Antibody Mutations at the Surface of an HMA Domain

A surface that mixes oily and polar side chains poses a chemical problem: a binder must cover the first kind without depriving the second of hydrogen bonds. The target here, an HMA domain-containing protein from unclassified Actinomycetota, offered such a surface, with valine, isoleucine and leucine lying among serine and histidine on its strands, next to a helix.

Target sequence: MDAVHIRTHGLEDDECAARVEMSICHLDGVASVIAVKSLDITSVLYFEDRVAPEDLLRAVRDAGFDAEIVRPEALAVAS

Starting antibody Fv: VH: QVQLVQSGAEVKKPGASVKVSCETSGYTSTGSSVSWVRQAPGHGLEWMGWIYTYDGDTNYAQKLQGRVTMTTDTSTSTAYMELRSLRSDDTAVYYCARGEGINQLLAYWGQGTLVTVSS VL: DIQMTQSPSSVSASVGDRVTITCRASQGVFILLAWFQHKPGKAPKLLIYAAHQLQSGVPSRFSGSGSGTDFTLTISSLQPEDFATYYCQQMDSETYTFGQGTRLEIK

All structures and binding outcomes below came from computational prediction, not from experiment. Residues are numbered sequentially along each chain, without an antibody numbering scheme. Each mutant was built from and compared with the baseline, the best design up to that point. The first baseline was the starting Fv, which the model could not place reliably on the target.

Mutant 1. Heavy-chain p.Asp55Thr and p.Ile102Leu were together predicted to be harmless. One removed a charge from CDR-H2 and the other reshaped a hydrophobic side chain in CDR-H3, but placement stayed uncertain. Neither was kept.

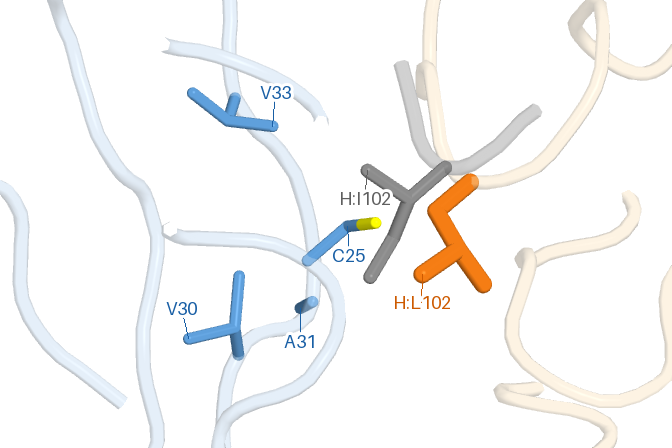
Heavy-chain p.Ile102Leu is shown with the old side chain gray, the new one orange, and target Cys25, Val30, Ala31 and Val33 blue. Here and below, any dashes link polar atoms that lie close in one sampled model; the discussion ignores those that don't recur across predictions.

Mutant 2. Light-chain p.Tyr96Ile left predicted binding essentially unchanged. Trading an aromatic ring in CDR-L3 for a branched hydrocarbon produced no dependable contacts, and the baseline stood.

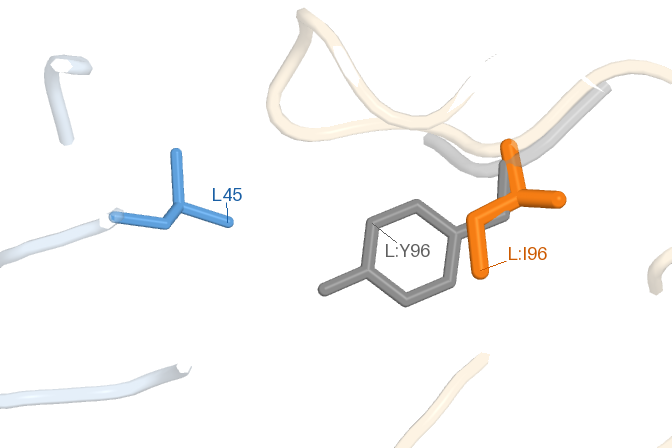
Light-chain p.Tyr96Ile is shown with target Leu45.

Mutant 3. With heavy-chain p.Ile102Leu and p.Asn103Leu, the Fv was predicted to bind more weakly, and both were dropped. No reliable geometry emerged. Since Leu102 had been tolerated in mutant 1, suspicion fell on the loss of the polar Asn103.

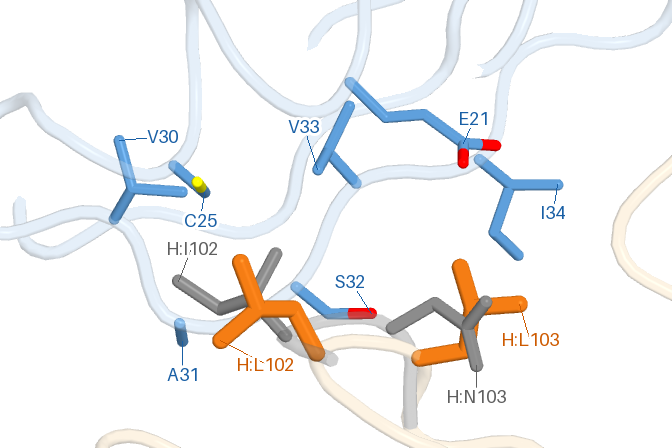
Heavy-chain p.Ile102Leu and p.Asn103Leu are shown with target Glu21, Cys25 and Val30 through Ile34.

Mutant 4. Heavy-chain p.Tyr52Trp with light-chain p.Leu32Phe gave a poorer predicted binder and was discarded. Both added aromatic bulk, in CDR-H2 and CDR-L1 respectively, but there were no trustworthy contacts to explain the decline.

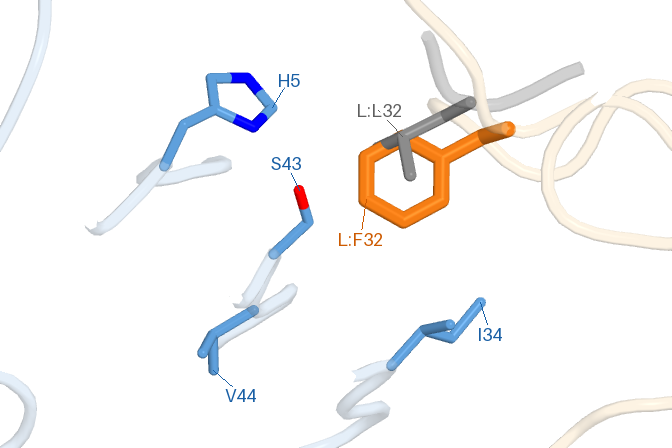
Light-chain p.Leu32Phe is shown with target His5, Ile34, Ser43 and Val44.

Mutant 5. Light-chain p.Phe30Lys and p.Gln53Trp were jointly predicted to be harmful and were rejected. CDR-L1 exchanged a ring for a positive charge, while CDR-L2 exchanged an amide for a ring. The complex remained too uncertain to suggest a cause.

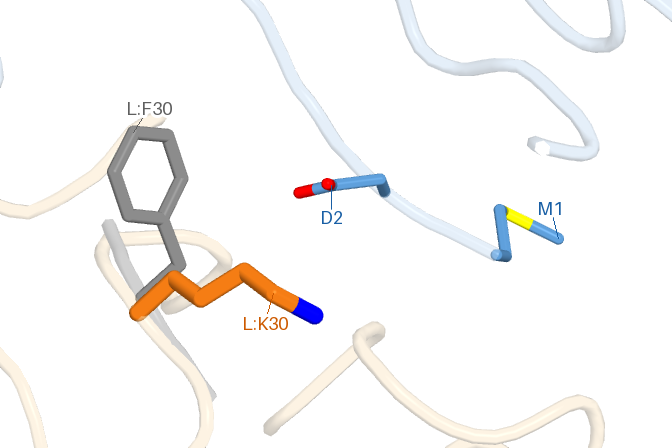
Light-chain p.Phe30Lys is shown with target Met1 and Asp2, the old binder overlaid on the new pose.

Mutant 6. Heavy-chain p.Leu105Ile combined with light-chain p.Ile31Lys was predicted to bind more weakly, so the baseline remained. The first shifted a branch point in CDR-H3 and the second put a charge in CDR-L1. Again, no contacts were firm enough to interpret.

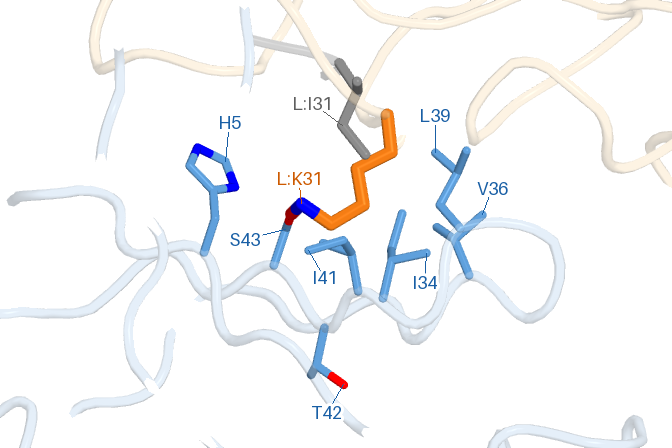
Light-chain p.Ile31Lys is shown with target His5, Ile34, Val36, Leu39, Ile41 and Ser43.

Mutant 7. Heavy-chain p.Tyr52Asn and light-chain p.Tyr49Phe were predicted to be harmless as a pair. Contacts could now be read: heavy-chain Asn52 grazed target Val30, and light-chain Phe49, a framework residue, rested against target Ile34. These brought no overall gain, and neither mutation was retained.

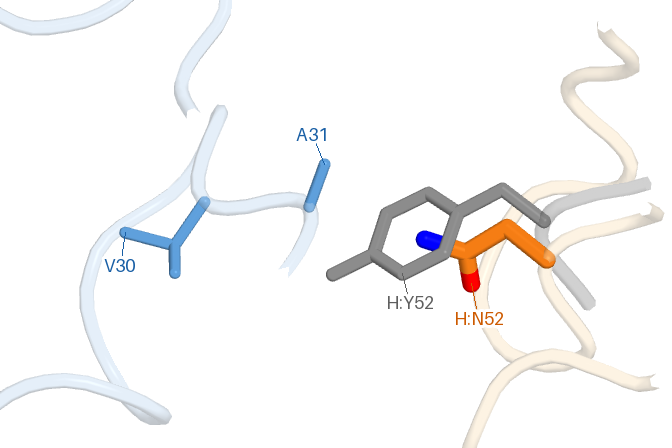
Heavy-chain p.Tyr52Asn is shown with target Val30 and Ala31.

Mutant 8. Heavy-chain p.Ile102Val and p.Asn103Phe made a poorer predicted binder and were set aside. As in mutant 3, a hydrophobic residue had replaced Asn103, and no dependable pose was available to explain the result.

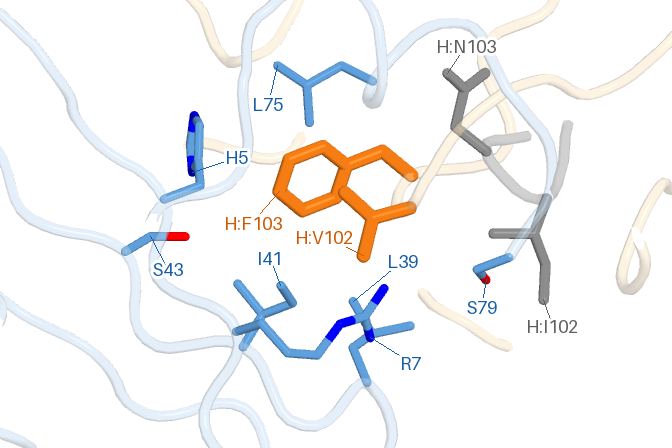
Heavy-chain p.Ile102Val and p.Asn103Phe are shown with target His5, Arg7, Leu39, Ile41 and Ser43, the old binder overlaid on the new pose.

Mutant 9. Heavy-chain p.Ile102Asn with light-chain p.Asp92Glu was predicted to bind more tightly and became the baseline. The previously unsettled Fv now had a defined position. Heavy-chain Asn102 lay against Glu21 and Cys25 of the target helix, while light-chain Glu92, in CDR-L3, hydrogen-bonded to target His5. An amide may have suited the neighboring glutamate better than a hydrocarbon, and the longer acid may have reached the histidine more easily. Neither mutation was tested alone.

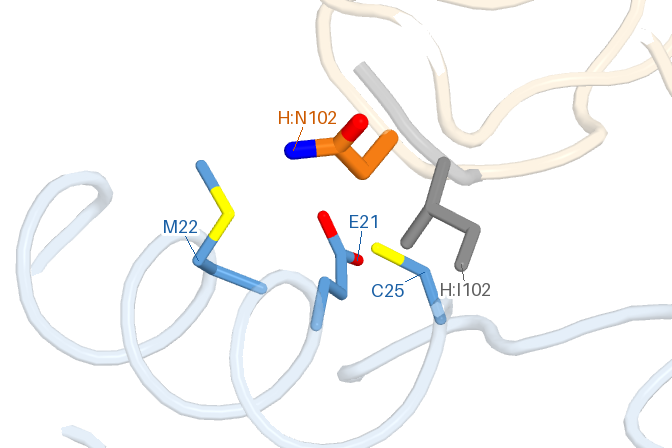
Heavy-chain p.Ile102Asn is shown with target Glu21, Met22 and Cys25, the old binder overlaid on the new pose.

Mutant 10. Heavy-chain p.Trp50Tyr and light-chain p.Phe30Val were predicted to be severely harmful together and were rejected. Heavy-chain Trp50 had covered target Met1 and Ala31, and light-chain Phe30 had met target His5, Ile41, Pro72 and Leu75. With both side chains smaller, the defined pose disappeared, suggesting that at least one broad ring was needed.

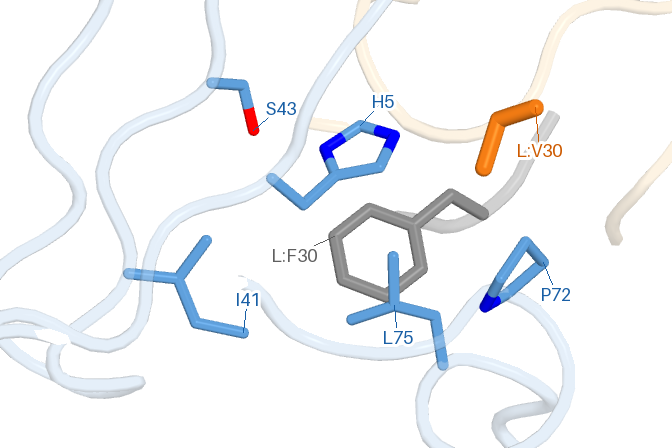
Light-chain p.Phe30Val is shown with target His5, Ile41, Ser43, Pro72 and Leu75.

Mutant 11. Heavy-chain p.Asp57Ile and p.Asn103Ser yielded a poorer predicted binder, and neither was kept. Asp57, in CDR-H2, had touched target Phe47 and formed a salt bridge with target Arg50, which isoleucine could not do. Heavy-chain Asn103 had lain against target Glu21 and Ile34. Either replacement could have caused the loss of a reliable pose.

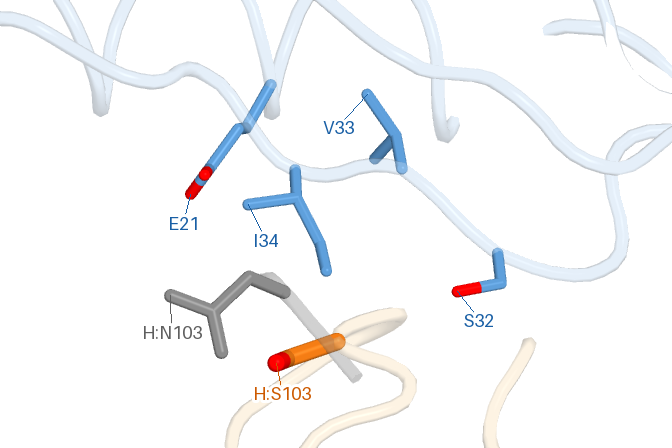
Heavy-chain p.Asn103Ser is shown with target Glu21, Ser32, Val33 and Ile34.

Mutant 12. Heavy-chain p.Leu105Phe with light-chain p.Ser93Glu was predicted to bind more weakly and was dropped. Heavy-chain Leu105 had fitted against target Ile34, while light-chain Ser93 had only brushed target Leu45. Placement became uncertain, perhaps because the ring crowded the isoleucine or the new charge sat poorly beside the leucine.

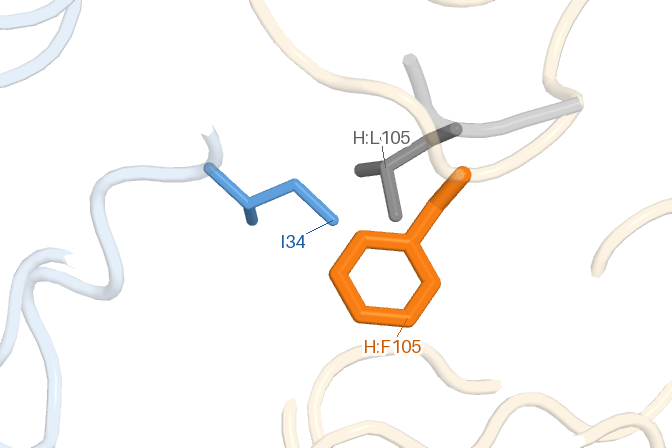
Heavy-chain p.Leu105Phe is shown with target Ile34, the mutant overlaid on the earlier design's pose.

Mutant 13. Light-chain p.Leu32Met was predicted to be helpful and entered the baseline. Methionine preserved leucine's contacts with target His5 and Ser43 and also reached Ile34, while light-chain Tyr96 gained contact with target Leu45. A flexible, unbranched side chain probably fitted the strand surface better. As the only mutation, it could be credited with the gain.

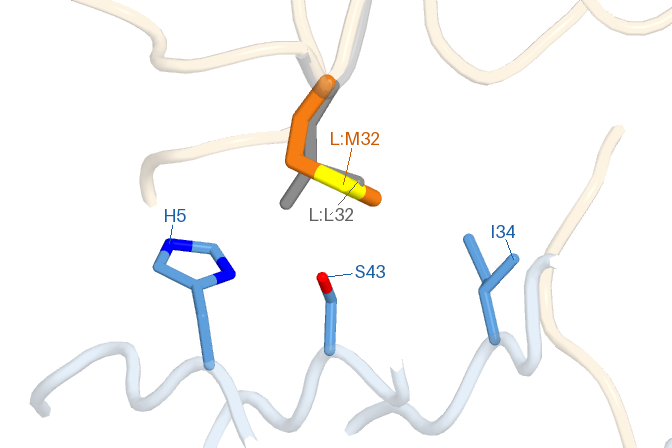
Light-chain p.Leu32Met is shown with target His5, Ile34 and Ser43.

Mutant 14. Heavy-chain p.Asn103Ser alone was predicted to bind far more weakly and was rejected. Where asparagine had met target Glu21 and Ile34, the shorter serine only skimmed Val33 and Ile34. Heavy-chain Asn102 also lost target Glu21, and heavy-chain Tyr54 lost target His26. Heavy-chain Tyr52 moved its hydrogen bond from the backbone of target Cys25 to that of Val30. A new contact between heavy-chain Trp50 and target Phe47 did not compensate. Asn103 thus seemed to hold the heavy-chain loops against the helix.

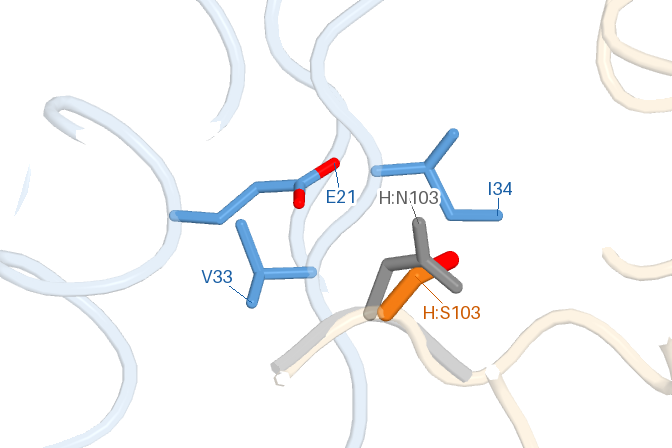
Heavy-chain p.Asn103Ser is shown with target Glu21, Val33 and Ile34.

Mutant 15. Light-chain p.Ile31His and p.Tyr96Phe produced a better predicted binder, which became the baseline. Isoleucine had touched only target Leu39, whereas histidine also met His5 and Ile41 and hydrogen-bonded to Ser43. Light-chain Phe96 kept the contact with target Leu45, and heavy-chain Gln104 gained a hydrogen bond to target Ser32. A ring able both to pack and to hydrogen-bond plausibly suited this mixed patch, although the mutations were not tested separately.

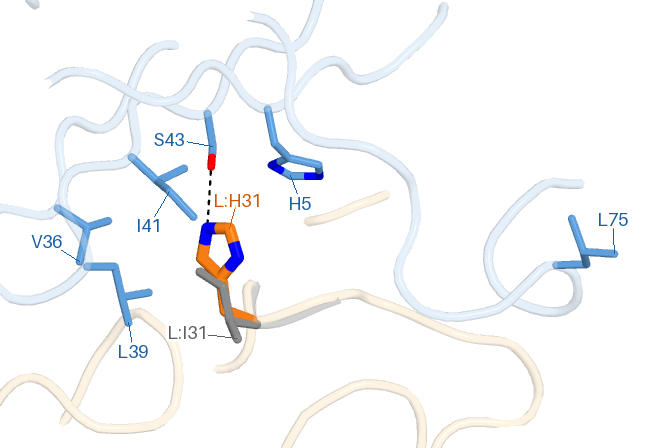
Light-chain p.Ile31His is shown with target His5, Val36, Leu39, Ile41, Ser43 and Leu75.

Mutant 16. Heavy-chain p.Asn103Ser with light-chain p.Gln53Glu was predicted to be harmful and was discarded. Light-chain Glu53 kept glutamine's hydrogen bond to target Ser38 and added contact with Val36. Heavy-chain Ser103, however, lost target Glu21, and heavy-chain Tyr52 again switched from the backbone of target Cys25 to that of Val30. The resemblance to mutant 14 pointed to the serine as the cause.

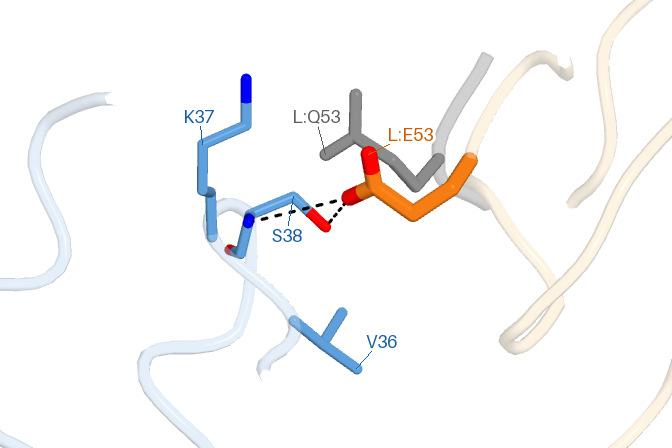
Light-chain p.Gln53Glu is shown with target Val36, Lys37 and Ser38.

Mutant 17. Heavy-chain p.Val34Ile and p.Asn103Ser gave a far poorer predicted binder, so the baseline stood. Position 34, in CDR-H1, made no lasting target contact with either side chain. Heavy-chain residues 102 and 103 both lost target Glu21, and heavy-chain Tyr52 lost its bond to target Cys25. A new backbone hydrogen bond between heavy-chain Asn102 and target Val33 did not offset this apparent slip from the helix.

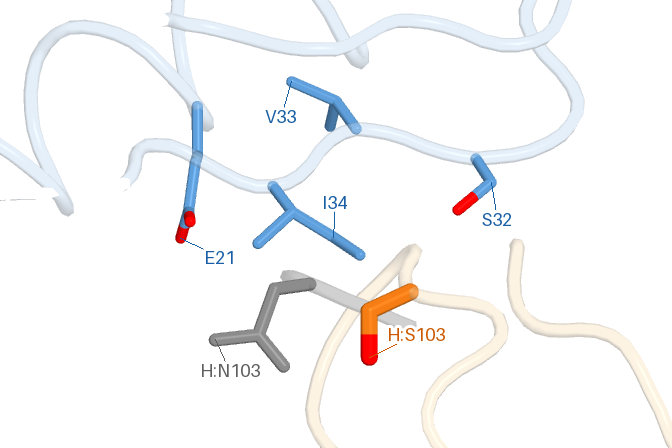
Heavy-chain p.Asn103Ser is shown with target Glu21, Ser32, Val33 and Ile34.

The best design overall was mutant 15, a far better predicted binder than the starting Fv, with a confidently modelled interface. It carried heavy-chain p.Ile102Asn and light-chain p.Ile31His, p.Leu32Met, p.Asp92Glu and p.Tyr96Phe.

Final sequence: VH: QVQLVQSGAEVKKPGASVKVSCETSGYTSTGSSVSWVRQAPGHGLEWMGWIYTYDGDTNYAQKLQGRVTMTTDTSTSTAYMELRSLRSDDTAVYYCARGEGNNQLLAYWGQGTLVTVSS VL: DIQMTQSPSSVSASVGDRVTITCRASQGVFHMLAWFQHKPGKAPKLLIYAAHQLQSGVPSRFSGSGSGTDFTLTISSLQPEDFATYYCQQMESETFTFGQGTRLEIK

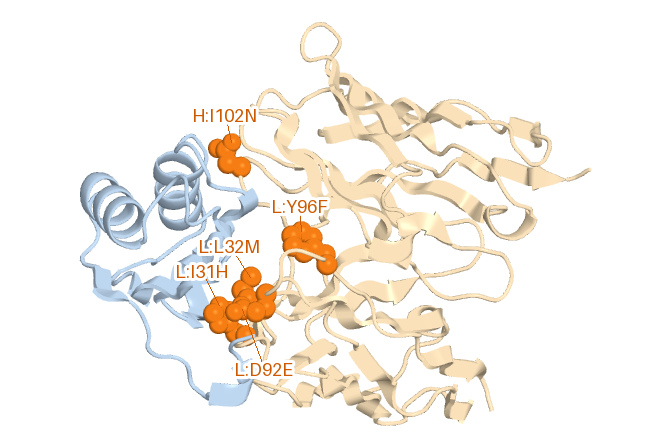
The whole final complex is shown with the target pale blue, the binder pale orange, and side chains that differ from the start as orange spheres.

On the target's strands, the predictions favored hydrophobic cover interspersed with hydrogen-bonding groups. Target Ile34 was met by flexible nonpolar side chains, namely light-chain Met32 and Met91 and heavy-chain Leu105. Around target His5 and Ser43, the preferred design used an aromatic ring at light-chain 30, a polar ring at 31 and a long acid at 92, with light-chain Phe96 covering target Leu45.

At the helix, the predictions favored amides at heavy-chain 102 and 103 beside target Glu21, with heavy-chain Tyr52 bonded to the backbone of target Cys25. Heavy-chain Gln104 bonded to target Ser32 and Val33, heavy-chain Trp50 covered target Met1 and Ala31, and heavy-chain Asp55 and Asp57 paired with target Arg50, although Asp55 also lay near the like charge of target Asp28.

The clearest thing to avoid was shortening heavy-chain Asn103, and every mutant that replaced it was a poorer predicted binder. On the weaker evidence of paired mutations, the predictions also disfavored shrinking heavy-chain Trp50 and light-chain Phe30, removing the charge of heavy-chain Asp57, and replacing heavy-chain Leu105.